# Side-chain recognition between a minibinder and a streptococcal regulator

The target was the sensory transduction regulator from Streptococcus, possibly a single domain of it.

Target sequence: MDQINEKFQQFLSGKNFVLKKQGTDHSWIYQGKLQITEFHMVDFAIQLDKEDKEAIYQIVFTNIAYCRNLKEYSEWVTLINELNVEQAGSYYFCIDNDGKVFLRHIGIVKDDLEQLFRILTSAGEVIRQASQKIEHQFGVTVIL

Starting minibinder: HETRHERFFRVQFEALQRNRGEYTIEHQRRYLVSLYHGAREKGKSSWADKILAAIEADGFPID

Computed backbone of the complex, before any changes:
């Protein structure tokens, strides 16, 4: 009843890519971290629907950046829009009402678990480039 | 014998000082102020004091 998650778990095991995992009624959630630079690590969560043949999944990356001075919020929104136009690829950057920046990707997977894995790991360079532009304009907002 | 956080603040502070011309005045201020608050948050008071001195030397407000 959940062949895609079983295959994904076997795929991750074969890569020695250990993720914290938790089952829900409708999906599995896989959590881990990506090192962006020596001093910046982001968190991610993959939610993969329980299906046999084809499943919707999403990946959310957090701990990217924080707008801590809300007087700057409109400037942050402008930069986020520019990042989405120029650098986000198949992902999209968001900023919430509390000023937390995150990156999200939603997709559909059938058999190509290597592509799902590449989408996960390729986000690192997207985030690295975006973080440089954010830090240039607003300074450092994440310290490990 | 430098900790990871001390290395971070040193590397970022020195890079900013070398590359000041690549930033607007307001962006320079934001960078220094963010490093100051980060150093305080991580308990690195020696670095916080050094960064604050640079902020004050440039006449930047801390907010």
């Amino acid at each position: 009843m959940d062949q895609i998650n079983e295959k994904f778990q076997q795929f991750l095991s074969g890569k020695n890519f250990v993720l914290k995992k938790q089952g829900t009624d409708h999906s599995w959630i896989y959590q881990g971290k990506l090192q962006i630079t020596e001093f910046h690590m982001v968190d991610f969560a993959i939610q993969l629907d329980k299906e046999d043949k084809e499943a919707i999944y999403q990946i959310v990356f957090t701990n990217i950046a924080y707008c801590r001075n809300l007087k700057e919020y409109s400037e942050w929104v402008t930069l986020i829009n520019e990042l989405n136009v120029e650098q986000a690829g198949s992902y999209y950057f968001c900023i919430d009402n509390d000023g937390k920046v995150f990156l999200r990707h939603i997709g559909i997977v059938k058999d190509d678990l290597e592509q799902l894995f590449r989408i996960l790991t390729s986000a690192g360079e997207v985030i690295r480039q975006a973080s440089q532009k954010i830090e240039h304009q607003f300074g450092v907002t994440v310290i490990l | 014998h430098e900790t990871r956080h001390e290395r971070f603040f040193r590397v970022q502070f020195e890079a900013l000082q070398r590359n000041r011309g690549e930033y607007t005045i307001e962006h320079q201020r934001r960078y220094l102020v963010s490093l100051y608050h980060g150093a305080r948050e991580k308990g690195k008071s020696s670095w916080a004091d050094k960064i604050l001195a640079a902020i004050e030397a440039d006449g930047f407000p801390i907010d």

All structures and binding effects described here were predicted by computation, and none was measured experimentally.

## R7E

Replacing R7, in the binder's first helix, with glutamate lowered predicted affinity sharply. The arginine had formed a salt bridge with target E38, whereas the mutant could not be placed on the target with confidence. Reversing the charge probably turned an attraction into a repulsion. The starting design remained the incumbent, the best design so far.

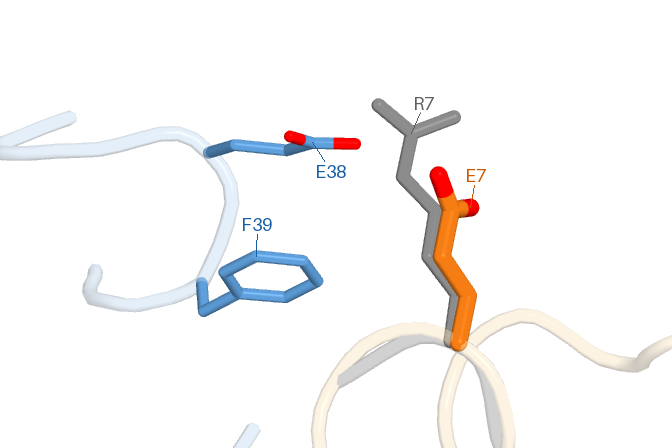
R7E laid onto the earlier design's pose, with the old side chain in gray, the new one in orange and target E38 and F39 in blue. Here and below, any dashes link polar atoms that lie close in one sampled model; a bond that most other predictions lack is treated as absent in the text.

## H5L

The H5L mutant, also altered in the first helix, ranked better and became the incumbent. H5 had rested against target L144 and hydrogen-bonded to its backbone; leucine kept only the packing. Elsewhere, binder R4 gained contact with target L144 and binder V11 with target F39, while target I143 lost its packing with binder F9 and its backbone hydrogen bond with binder K42. A better nonpolar fit around L144 may have outweighed these losses.

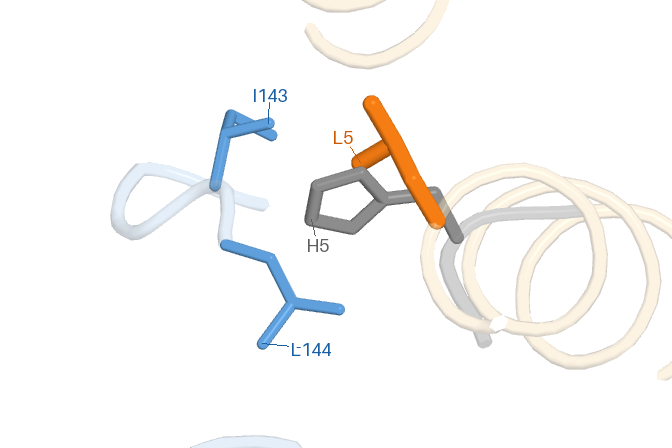
H5L beside target I143 and L144.

## F9V

Valine in place of F9, in the first helix, was predicted to weaken binding greatly. The phenylalanine had only grazed target I143 in the incumbent, yet the mutant gave no reliable complex. So slight a contact did not explain the result, although valine's low helix propensity may have contributed.

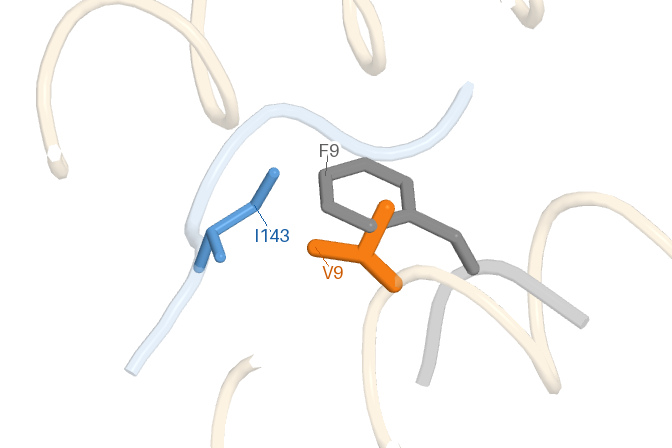
F9V with target I143.

## F8Y

Predicted affinity decreased when the neighboring binder residue, F8, became tyrosine. In the incumbent, the ring lay against target F39, I143 and L144. Tyrosine retained F39 and I143 but lost L144. Binder V11 also parted from F39, although binder Y31 gained contact with target E135. The added hydroxyl was probably awkward to accommodate among these nonpolar side chains, and F8 was kept.

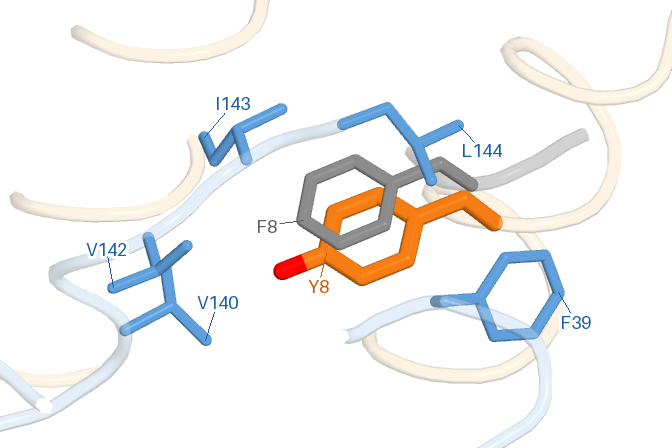
F8Y among target F39, V140, V142, I143 and L144.

## Y31A

In the binder's second helix, Y31A was far inferior by the score. The tyrosine had covered target G139 and V140, and without it the binding mode was uncertain. Glycine leaves its backbone accessible to a flat ring, and alanine's methyl group was presumably too small to cover the same surface.

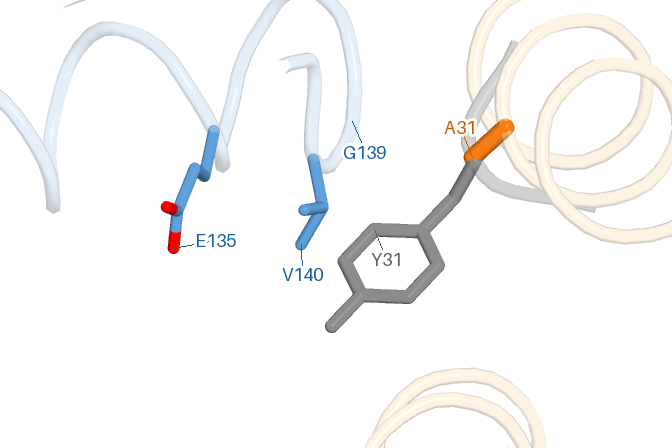
Y31A opposite target E135, G139 and V140.

## R30K

Exchanging R30 of the second helix for lysine gave a mutant that ranked far worse. Arginine had formed salt bridges with target E72 and E75, packed against E72 and F138, and donated a hydrogen bond to the Q137 backbone. No dependable arrangement emerged for lysine. Positive charge alone seemed insufficient, perhaps because an amine cannot reproduce the broad, planar hydrogen-bonding geometry of a guanidinium group.

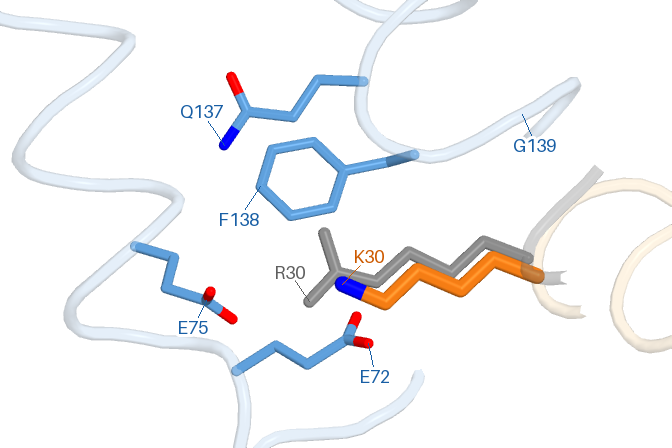
R30K with target E72, E75, Q137 and F138.

## H27S

With serine replacing H27 in the second helix, predicted affinity was much lower. Histidine had leaned on target Q137; the mutant's position on the target was left unresolved. Serine, though polar, was probably too short to span the gap.

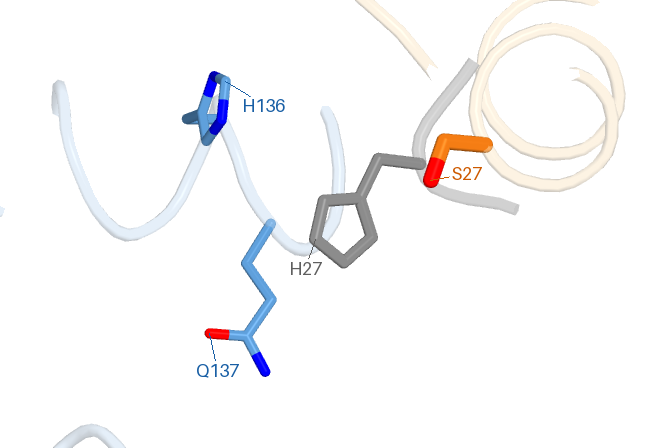
H27S near target H136 and Q137.

## Y31E

Glutamate at binder position 31 was predicted to weaken binding severely. Tyrosine's packing over target G139 and V140 gave way to a model too uncertain to interpret. A carboxylate is costly to strip of water and would be a poor cover for this patch, and nearby target E135 may have repelled it as well.

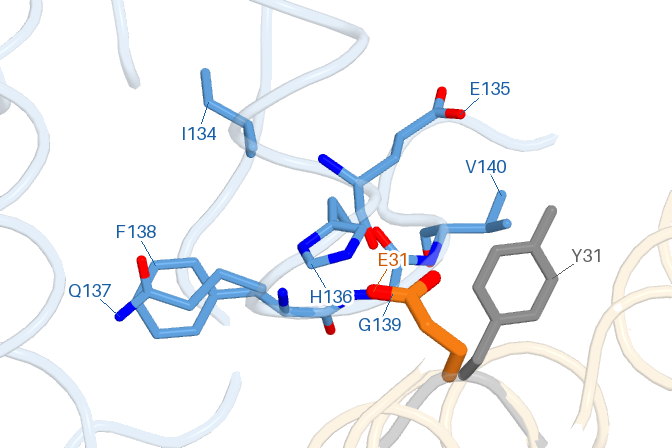
Y31E laid onto the earlier design's pose, alongside the target segment from I134 to V140.

## Q12N

Shortening Q12 in the first helix to asparagine caused a large decrease in predicted affinity. Glutamine had made only glancing contact with target F39, E135 and V140, but the mutant had no trustworthy placement. These contacts offered little explanation. Asparagine is less favorable in helices than glutamine, so the cost may have arisen within the binder.

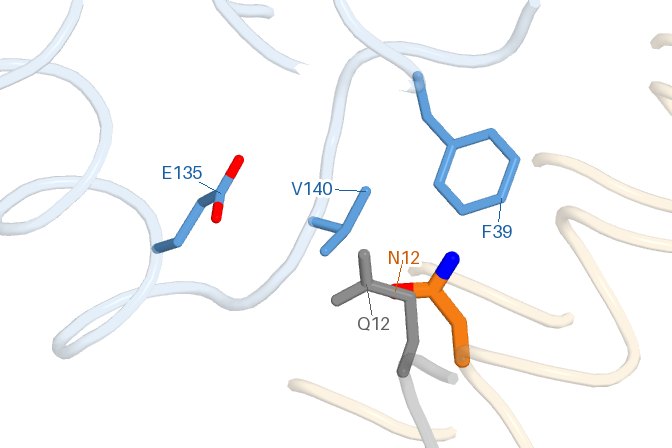
Q12N with target F39, E135 and V140.

## R4G

The R4G mutant, changed near the start of the first helix, ranked far below the incumbent. R4 had hydrogen-bonded to the backbone of target E38 and lain against L144. With glycine, no convincing complex was obtained. Removing the side chain eliminated the means of making those contacts and may also have frayed the helix.

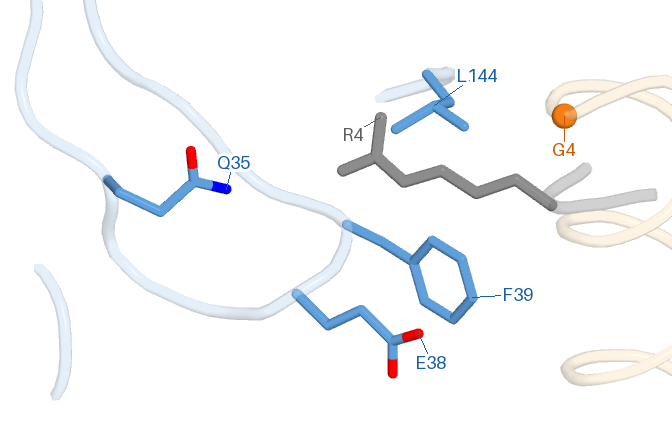
R4G with target Q35, E38, F39 and L144.

## F8I

Isoleucine at binder position 8 proved greatly inferior by the score. Phenylalanine had nestled among target F39, I143 and L144, whereas the mutant lacked a well-defined binding mode. Hydrophobicity was apparently not enough: the shorter, β-branched side chain probably could not fill the space occupied by the ring.

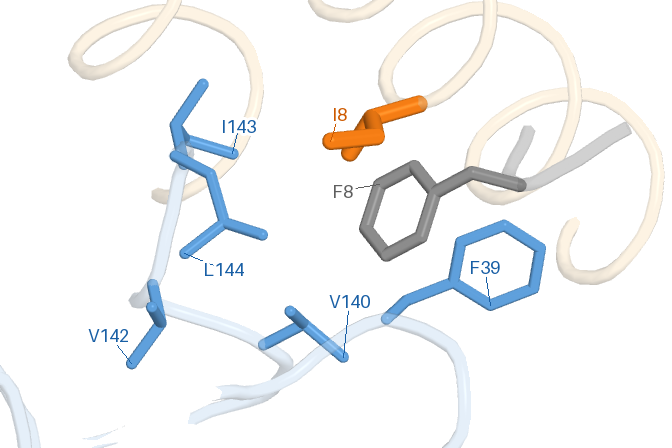
F8I surrounded by target F39, V140, V142, I143 and L144.

## E22N

At the end of the first helix, E22N made predicted affinity far lower. E22 had hydrogen-bonded to target H136 through its own backbone, and the mutant could not be positioned reliably. Because asparagine has the same backbone groups, that contact did not directly account for the loss. A change in the turn between the binder's helices was one possibility.

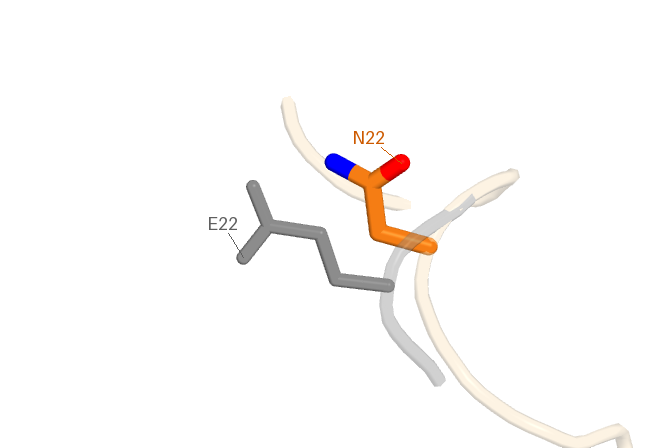
E22N laid onto the earlier design's pose, with no target residue close enough to be drawn.

## Y31N

A mutant carrying asparagine instead of binder Y31 ranked far worse. The ring that had lain across target G139 and V140 was gone, and no credible interface was modelled. Since alanine, glutamate and neutral asparagine all fared badly, loss of the large aromatic surface was a likelier common cause than charge. The incumbent still carried only H5L.

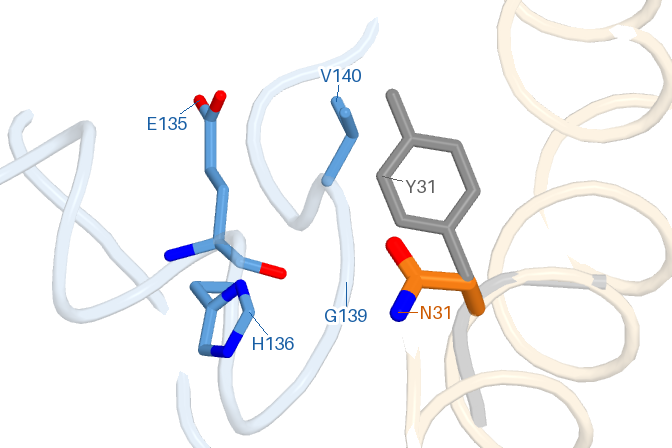
Y31N facing target E135, H136, G139 and V140.

## H27Q

Glutamine in place of H27, in the second helix, was predicted to strengthen binding greatly. It preserved histidine's packing against target Q137 and added both packing and a hydrogen bond with H136. Elsewhere, binder F9 regained target I143, while target E135 acquired a hydrogen bond from binder Q12 and packing from binder Y31.

Taken with H27S, this suggested that the position needed reach as well as polarity, both of which a flexible glutamine could supply. The mutant became the incumbent, carrying H5L and H27Q.

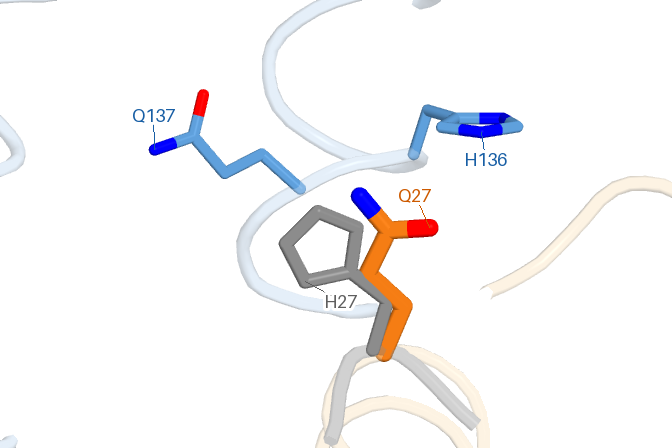
H27Q beside target H136 and Q137.

## R30L

Against this incumbent, leucine at binder position 30 lowered predicted affinity. It maintained arginine's contact with target F138 but gave up the salt bridges to E72 and E75 and the hydrogen bond to the Q137 backbone. A new hydrogen bond between binder Y31 and target E135 apparently did not compensate. Neither leucine's nonpolar bulk nor, earlier, lysine's charge seemed able to replace arginine, which was retained.

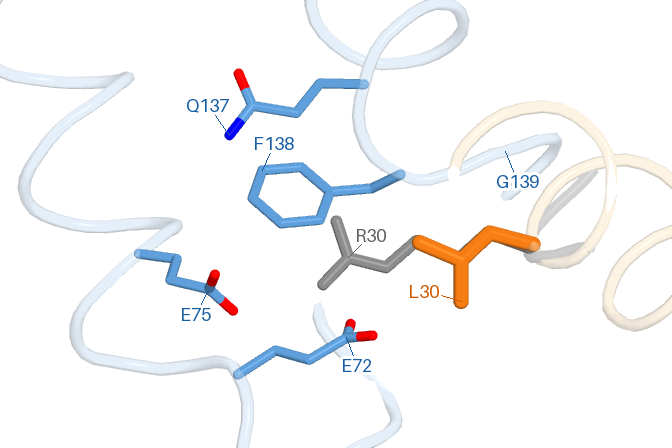
R30L opposite target E72, E75, Q137 and F138.

## Q12K

Predicted affinity increased when Q12 in the first helix became lysine. The glutamine's hydrogen bond to target E135 was replaced by a salt bridge to the same residue. Unlike asparagine, lysine is long and well suited to a helix, and its positive charge probably made it a better partner for the carboxylate. The mutation was carried forward.

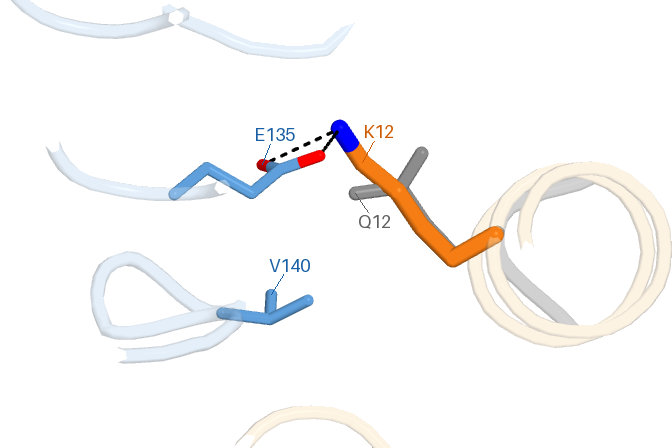
Q12K with target E135 and V140.

## H5L, H27Q and Q12K together

The best design of the series combined these mutations. It ranked far better than the start, and its interface was predicted with confidence.

Final minibinder: HETRLERFFRVKFEALQRNRGEYTIEQQRRYLVSLYHGAREKGKSSWADKILAAIEADGFPID

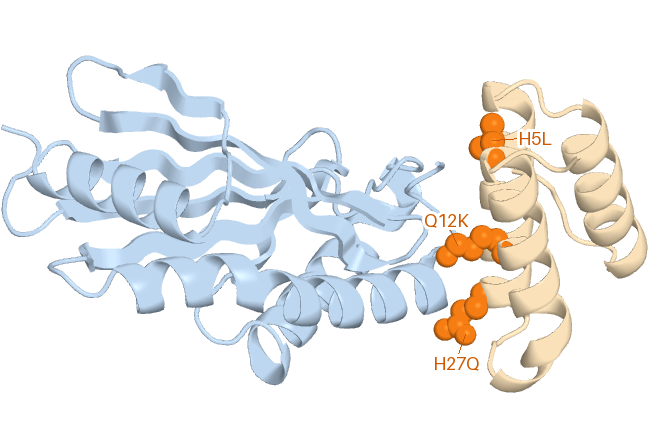
The whole final complex, with the target in pale blue, the binder in pale orange and the side chains changed by H5L, Q12K and H27Q as orange spheres.

## What the predictions favored for this target

On the target's nonpolar loop residues, the predictions favored hydrophobic side chains of particular shapes. Binder F8 fitted against target F39, I143 and L144, supported by binder L5, F9 and V11. The ring of binder Y31 covered target G139 and V140, with binder S34 and L35, neither of them varied, also meeting V140.

At the target's acidic residues, long, positively charged partners were preferred: binder R7 for E38, K12 for E135, and specifically arginine at position 30 for E72 and E75. Hydrogen bonds completed the modelled interface, notably from binder R4 to the backbone of target E38 and from binder Q27 to target H136.

The predictions argued against acidic residues at binder positions 7 and 31, small side chains at 4, 27 and 31, and lysine or leucine at 30. They also disfavored seemingly modest changes: tyrosine or isoleucine at 8, valine at 9, and asparagine at 12 or 22, even where the original side chain hardly met the target. Overall, they favored a binder that laid aromatic rings on the target's loops and surrounded them with basic or amide side chains long enough to reach their polar partners.